Substitutions in a nanobody against NrdH-redoxin

A tyrosine lying between the two cysteines of the redox motif was the most distinctive residue of this site on NrdH-redoxin from Bacillaceae. All structures and binding effects here were computed, and none was measured.

Target: MDKEITLYGSDSCIYCSRAKEWLEKHQLEFIYKDISDETNMKEFDGYNVFGVPLAVIENKETNEVTMLNGFSPNKYEKEFL

Starting nanobody: QVQLVESGGGLVQAGGSLRLSCAASGFTFSTADAHWYRQAPGKEREWVAAISSSGGSTHYADSVKGRFTISRDNAKNTVYLQMNSLKPEDTAVYYCNVFWDAGGGLLEMYWGQGTQVTVSA

In silico complex, binder last:
């Protein structure tokens, strides 16, 4: 896997659940960070984005970092497939 | 549009208490999780407390546990922060924030303008 995916979200957030399910369905490994935890919330806040879910994607070969804020199948397909 | 207006800040001596309010309008407040943040001069914004949309779950930063209480009144579209045993290090601008679903796959954060709390020694 040439990308590292970190997903910030909340278990009460339907879009976060859908993002997790989509990644699992497509066999993409990711680190899930629940923002109800103080440390994860501070990390999330540091990105200055508009809400959850937030996918932070690091290309391990190029060190490029991209971010997807919000979930839709189309948005995720364009990034990962 | 989504609006959040904080009030209740002011000057208080150490050991004192204040109650902050955040009045919400322009959205279905009862479906939104709400938070309080604070920012002291020259420091990064710090998360303080959270309350679920129903009010059934609350969370606090370690620095305020046992002293601050977050609550909400969904009939009045208001979230509160009761601050007791205040310390000079609690001096900051306090902001309320909501995560609200406007559609489009994102639970979006909305912010108020802030209210100043100053705690003198």
């Amino acid at each position: 896997m040439d990308k590292e995916i970190t997903l910030y979200g909340s278990d009460s957030c339907i879009y976060c659940s859908r993002a997790k399910e989509w990644l699992e369905k497509h066999q993409l490994e990711f680190i899930y960070k629940d923002i109800s935890d103080e440390t994860n919330m501070k990390e999330f806040d540091g990105y200055n984005v508009f809400g959850v879910p937030l996918a932070v994607i690091e290309n391990k070969e190029t060190n490029e970092v991209t971010m997807l804020n919000g979930f839709s199948p189309n948005k995720y397909e364009k990034e990962f497939l | 549009q989504v609006q959040l207006v904080e009030s209740g800040g002011g000057l208080v001596q150490a050991g004192g208490s204040l109650r902050l309010s955040c009045a919400a309008s322009g959205f279905t407040f009862s479906t939104a999780d709400a938070h309080w943040y604070r920012q002291a001069p020259g420091k990064e914004r710090e998360w303080v407390a959270a309350i679920s949309s129903s009010g059934g779950s609350t969370h606090y930063a370690d620095s305020v546990k046992g002293r601050f209480t977050i609550s909400r009144d969904n009939a009045k579209n208001t979230v509160y922060l009761q601050m007791n045993s205040l310390k000079p290090e609690d001096t900051a601008v306090y902001y309320c924030n909501v995560f609200w679903d406007a559609g489009g796959g994102l639970l979006e954060m909305y912010w108020g303008q802030g209210t100043q709390v100053t705690v003198s020694a």

Numbering runs sequentially along each chain, not by an antibody scheme. Initially, the binder's framework met the target helix carrying Glu38, Met41 and Asp45. In CDR3, binder residues 105, 107 and 109 made backbone-to-backbone hydrogen bonds with target Phe71, Val52 and Phe50, respectively.

The CDR3 substitution p.Glu108Lys was expected to weaken binding. Glutamate had rested against target Phe50, whereas the lysine variant could not be placed reliably. Charge reversal may have mattered, although there had been no salt bridge to lose. The starting design remained the current lead.

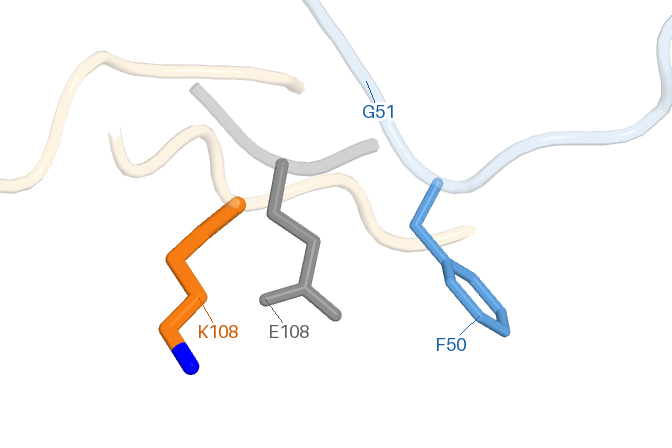
Here p.Glu108Lys is overlaid on the earlier pose near target Phe50 and Gly51, with the old side chain gray, the new one orange and target residues blue. In every panel, a dashed line is a polar contact in that particular model; the text counts only contacts that most of the models share.

In the CDR3 mutant carrying p.Gly103Tyr and p.Leu107Ile, predicted binding diminished. Binder Gly103 had grazed target Tyr15, and binder Leu107 had lain against target Cys13 and Val52. No dependable pose emerged. Losing glycine's flexibility or branching the side chain near a bonded backbone could each have disturbed the loop.

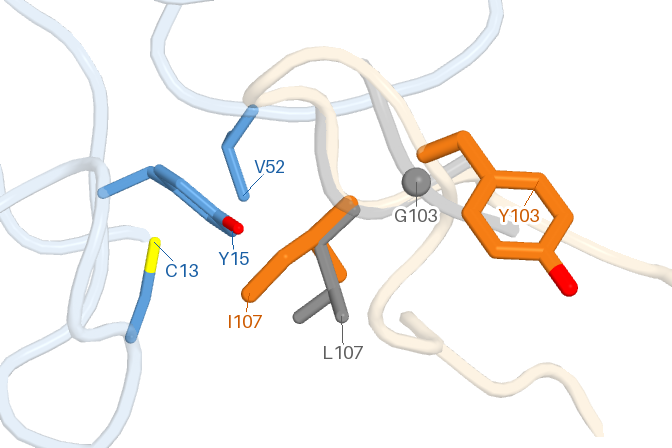
The substitutions p.Gly103Tyr and p.Leu107Ile appear with target Cys13, Tyr15 and Val52.

Following p.Gly104Phe in CDR3, modelled binding was essentially unaltered. Glycine had skimmed target Tyr15 and Phe71, and phenylalanine only brushed the latter, so the ring apparently found little to bury itself against. Binder Leu107 gained contact with target Tyr15, but the variant was not kept.

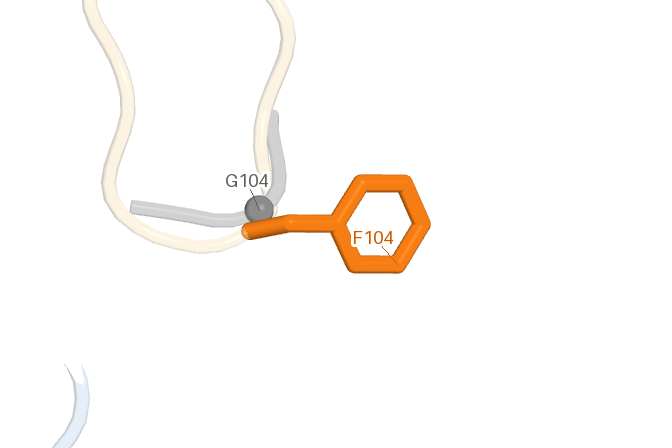
The substitution p.Gly104Phe is shown with no target residue near enough to draw.

Together, p.Gly105Ser and p.Met109Arg in CDR3 were predicted to render the binder far more potent at binding. Serine retained the backbone bond to target Phe71. Methionine had nestled against target Phe44, Phe50 and Gly51; arginine exchanged that packing for a salt bridge to target Asp45, keeping the backbone bond to Phe50.

Binder Tyr37 also gained packing and a hydrogen bond with target Asp45, and the backbone of binder Gly104 bonded to target Tyr15, while binder Leu107 lost its packing against target Val52. Giving the carboxylate both a positive partner and a hydroxyl donor seemed the likeliest explanation, though neither substitution was tested alone. This variant became the current lead.

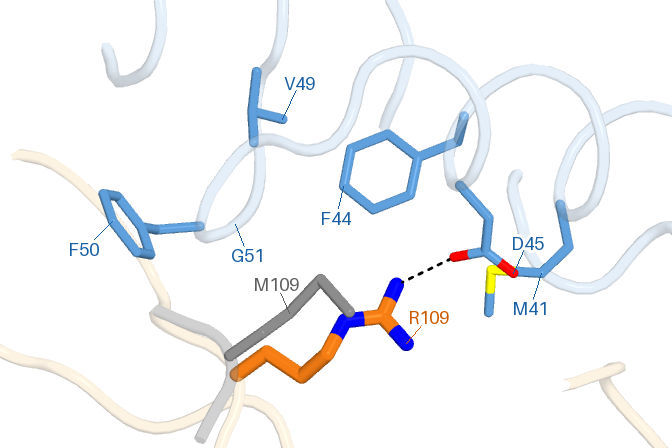
The substitution p.Met109Arg appears among target residues including Phe44, Asp45 and Phe50.

For p.Leu106Arg in CDR3, predicted binding persisted about unchanged relative to the current lead. Leucine had touched target Phe50 and Gly51, while arginine lay along Phe50, Asn69 and Gly70. This looked like an even trade with no partner for the new charge, and leucine stayed.

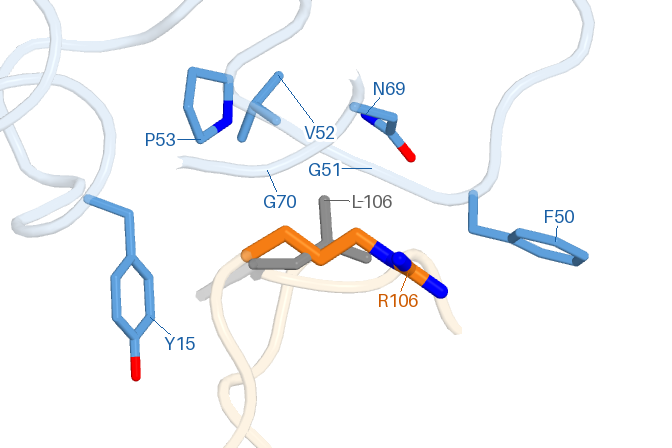
The substitution p.Leu106Arg is drawn near target residues including Phe50, Gly51, Asn69 and Gly70.

With p.His59Arg in CDR2 and p.Ser105Arg in CDR3, the modelled grip on the target loosened greatly. Histidine had leaned on target Ser36, and serine had bonded through its backbone to target Phe71. The variant had no trustworthy pose, and neither arginine could be singled out.

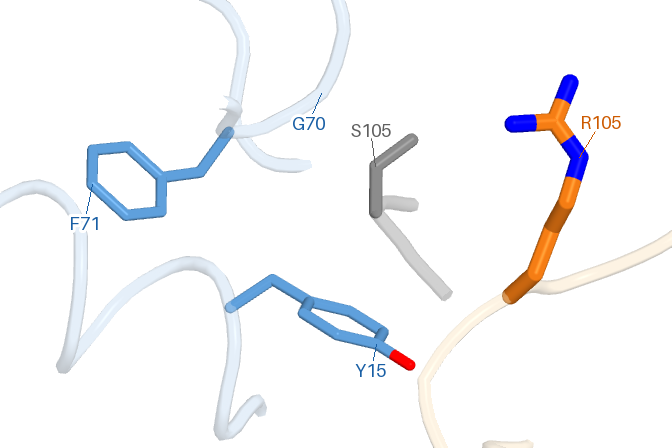
Here p.Ser105Arg is overlaid on the earlier pose beside target Tyr15, Gly70 and Phe71.

On its own, p.Ser105His was expected to leave binding roughly as it was. Histidine kept the backbone bond and added packing against target Phe71, but binder Gly104 lost its bond to target Tyr15. The effects may have cancelled, and serine was retained.

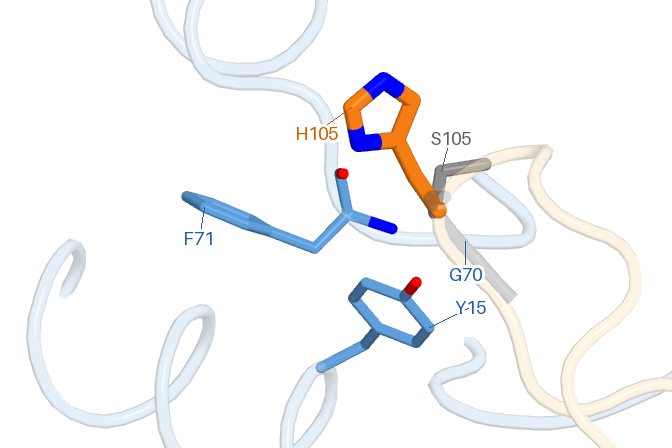
The substitution p.Ser105His appears with target Tyr15, Gly70 and Phe71.

In the p.Leu107Met mutant, computed binding was enhanced. Both residues contacted target Cys13 and Tyr15 and held the backbone bond to Val52, so the contacts did not explain the gain. Perhaps a more flexible side chain fitted more easily beside the redox motif. This became the current lead.

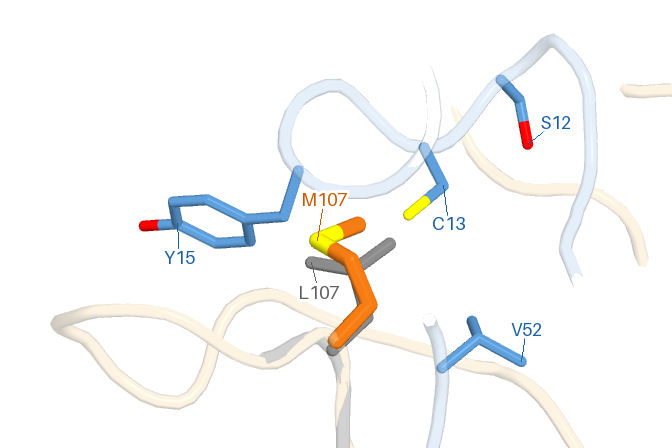
The substitution p.Leu107Met is shown with target Ser12, Cys13, Tyr15 and Val52.

Following p.Asp101Trp in CDR3, predicted binding was sharply reduced. Tryptophan, like aspartate, touched and hydrogen-bonded to target Tyr15. Those contacts left the loss unexplained, although aspartate's small size or negative charge may have mattered.

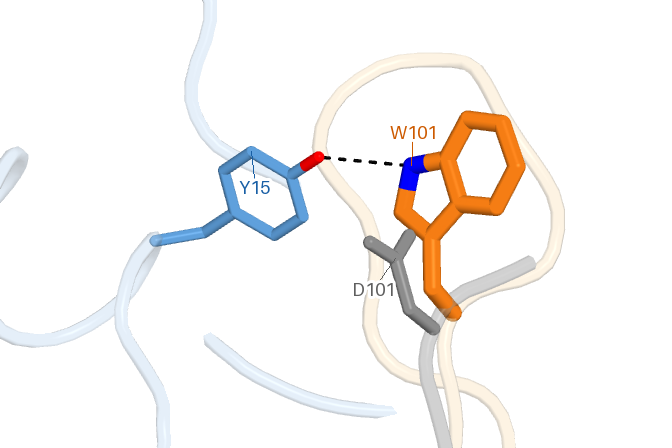
The substitution p.Asp101Trp is drawn beside target Tyr15.

In CDR1, p.Thr31Ser was predicted to leave the binder about as potent as the current lead. Threonine had only grazed target Ser12, and serine made no lasting contact, suggesting that the missing methyl contributed little. Threonine stayed.

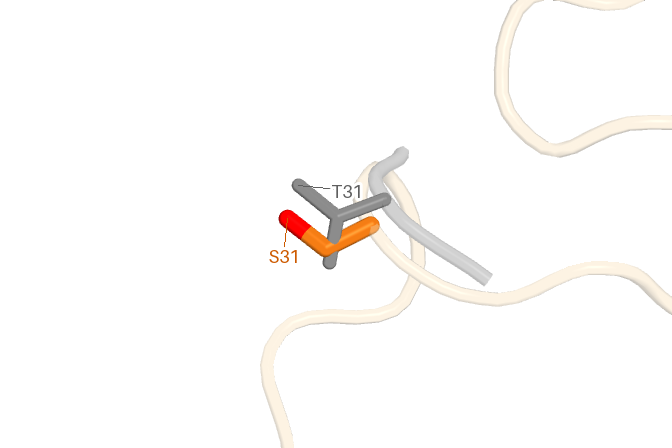
The substitution p.Thr31Ser appears with no target residue within drawing range.

For p.Ser105Gly with p.Met107Asn, predicted binding improved relative to the current lead. The restored glycine gave up the packing that serine had by then against target Gly70 and Phe71. Asparagine still touched target Cys13 but no longer Tyr15, which also lost its bond from binder Gly104. Both substituted positions kept their backbone bonds.

Lost contacts could hardly explain a gain. Possibly a flexible glycine or a compact polar residue let the loop settle with less strain. Both were carried forward in the new lead.

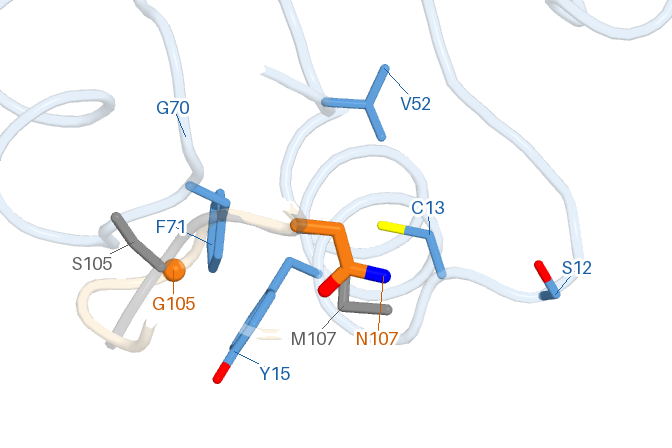
The substitutions p.Ser105Gly and p.Met107Asn appear with target residues including Cys13, Tyr15, Val52 and Phe71.

With p.Phe99Tyr and p.Asp101Val in CDR3, the computed grip loosened markedly. Phenylalanine had sat against target Ile35, Phe44, Gly51 and Val52, and aspartate had bonded to target Tyr15. No reliable pose was found. Either a hydroxyl on that greasy patch or valine's lack of a hydrogen-bonding side chain could have been responsible.

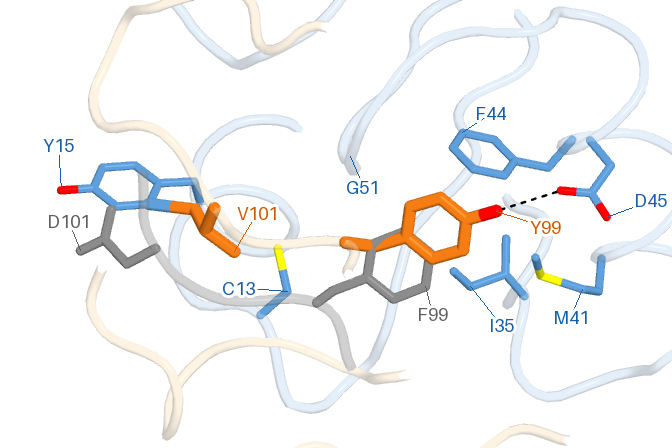
The substitutions p.Phe99Tyr and p.Asp101Val are shown with target residues including Tyr15, Ile35, Phe44 and Gly51.

Combining p.Thr31Trp and p.Gly105Ala was expected to weaken binding severely. Tryptophan, like threonine, merely brushed target Ser12, while alanine kept the backbone bond and added packing on target Phe71. Elsewhere, binder Asp33, Gly104 and Arg109 gained contacts with target Ser10, Tyr15 and Phe44, respectively. However, binder His35 and Leu106 lost packing against target Met41 and Val52, and binder Asp62 lost its bond to target Glu38. This suggested an unfavorable shift across the interface, attributable to neither substitution alone.

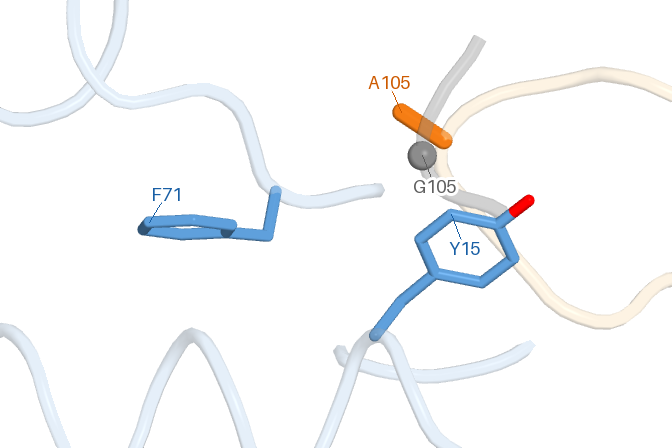
The substitution p.Gly105Ala is drawn with target Tyr15 and Phe71.

In the p.Leu106Lys mutant, modelled binding diminished. In this lead, leucine covered target Gly51, Val52, Asn69 and Gly70, whereas lysine reached only Asn69 and Gly70. Losing hydrophobic contact with Val52 may have been the cost, since the earlier lead that tolerated arginine lacked that contact.

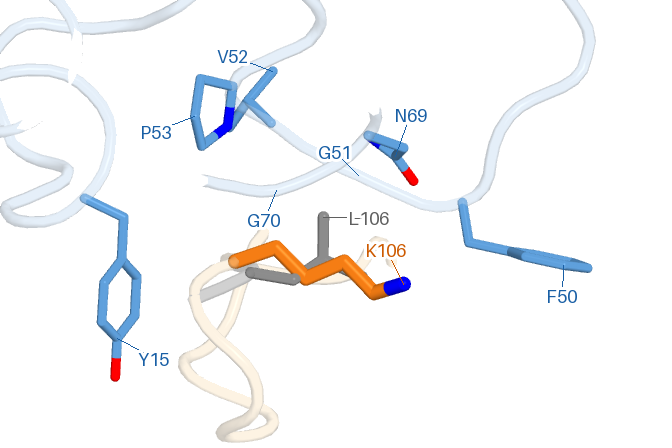
The substitution p.Leu106Lys appears near target residues including Gly51, Val52, Asn69 and Gly70.

Following p.Gly105Gln, predicted binding was greatly reduced. Glycine had bonded to the backbone of target Phe71, and the glutamine variant could not be positioned with confidence. Size alone was a poor explanation, because histidine had been tolerated earlier, though the loop containing binder Asn107 may have been less accommodating.

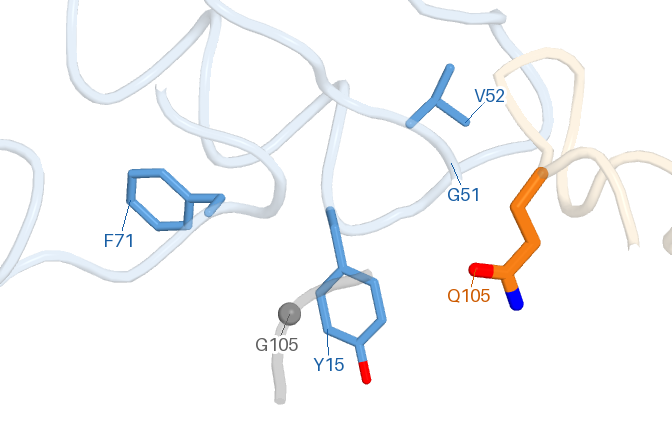
Here p.Gly105Gln is overlaid on the earlier pose with target Tyr15, Gly51, Val52 and Phe71.

The pair p.His59Trp and p.Gly103Thr was predicted to render the binder far less potent. Tryptophan rested on target Ser36 as histidine had. Threonine lost glycine's faint touch on target Tyr15, which gained a bond from the backbone of binder Gly105. These modest changes did not account for so large a loss.

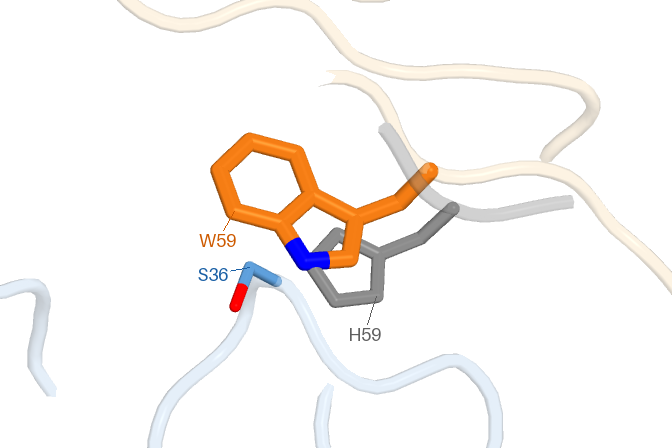
The substitution p.His59Trp is shown beside target Ser36.

The best design overall was the lead produced by p.Ser105Gly with p.Met107Asn, which differed from the start only by p.Leu107Asn and p.Met109Arg. Its predicted binding was far better than the starting design's, and its interface was modelled with confidence.

Final nanobody: QVQLVESGGGLVQAGGSLRLSCAASGFTFSTADAHWYRQAPGKEREWVAAISSSGGSTHYADSVKGRFTISRDNAKNTVYLQMNSLKPEDTAVYYCNVFWDAGGGLNERYWGQGTQVTVSA

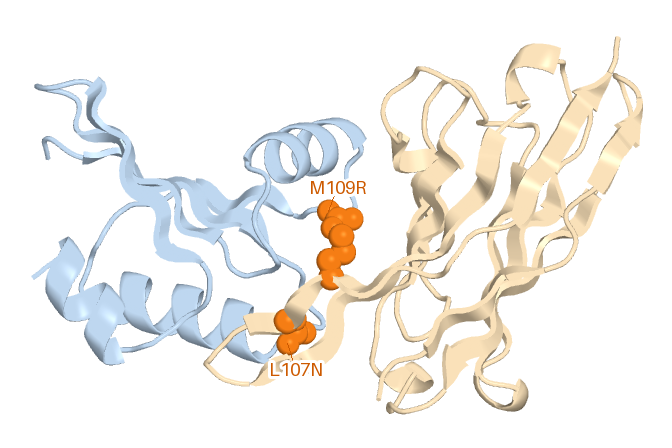
The whole final complex shows the target in pale blue, the binder in pale orange and side chains differing from the start as orange spheres.

The predictions favored a CDR3 whose backbone paired with target Phe50, Val52 and Phe71, with binder Arg109 and Tyr37 engaging target Asp45. Binder position 107 did better with methionine than leucine, and better again with asparagine when accompanied by Gly105. The favored design also kept hydrophobic Phe99 and Leu106 against target Gly51 and Val52, a small acidic Asp101 at target Tyr15, Glu108 against target Phe50, and His35, Tyr37 and Trp47 around target Met41.

On the binder, the predictions argued against lysine at 106 or 108, tryptophan at 101 and glutamine at 105. Replacing His59, Phe99 or Gly103 also fared poorly, though only in paired substitutions, and no variant that introduced an aromatic ring improved predicted binding.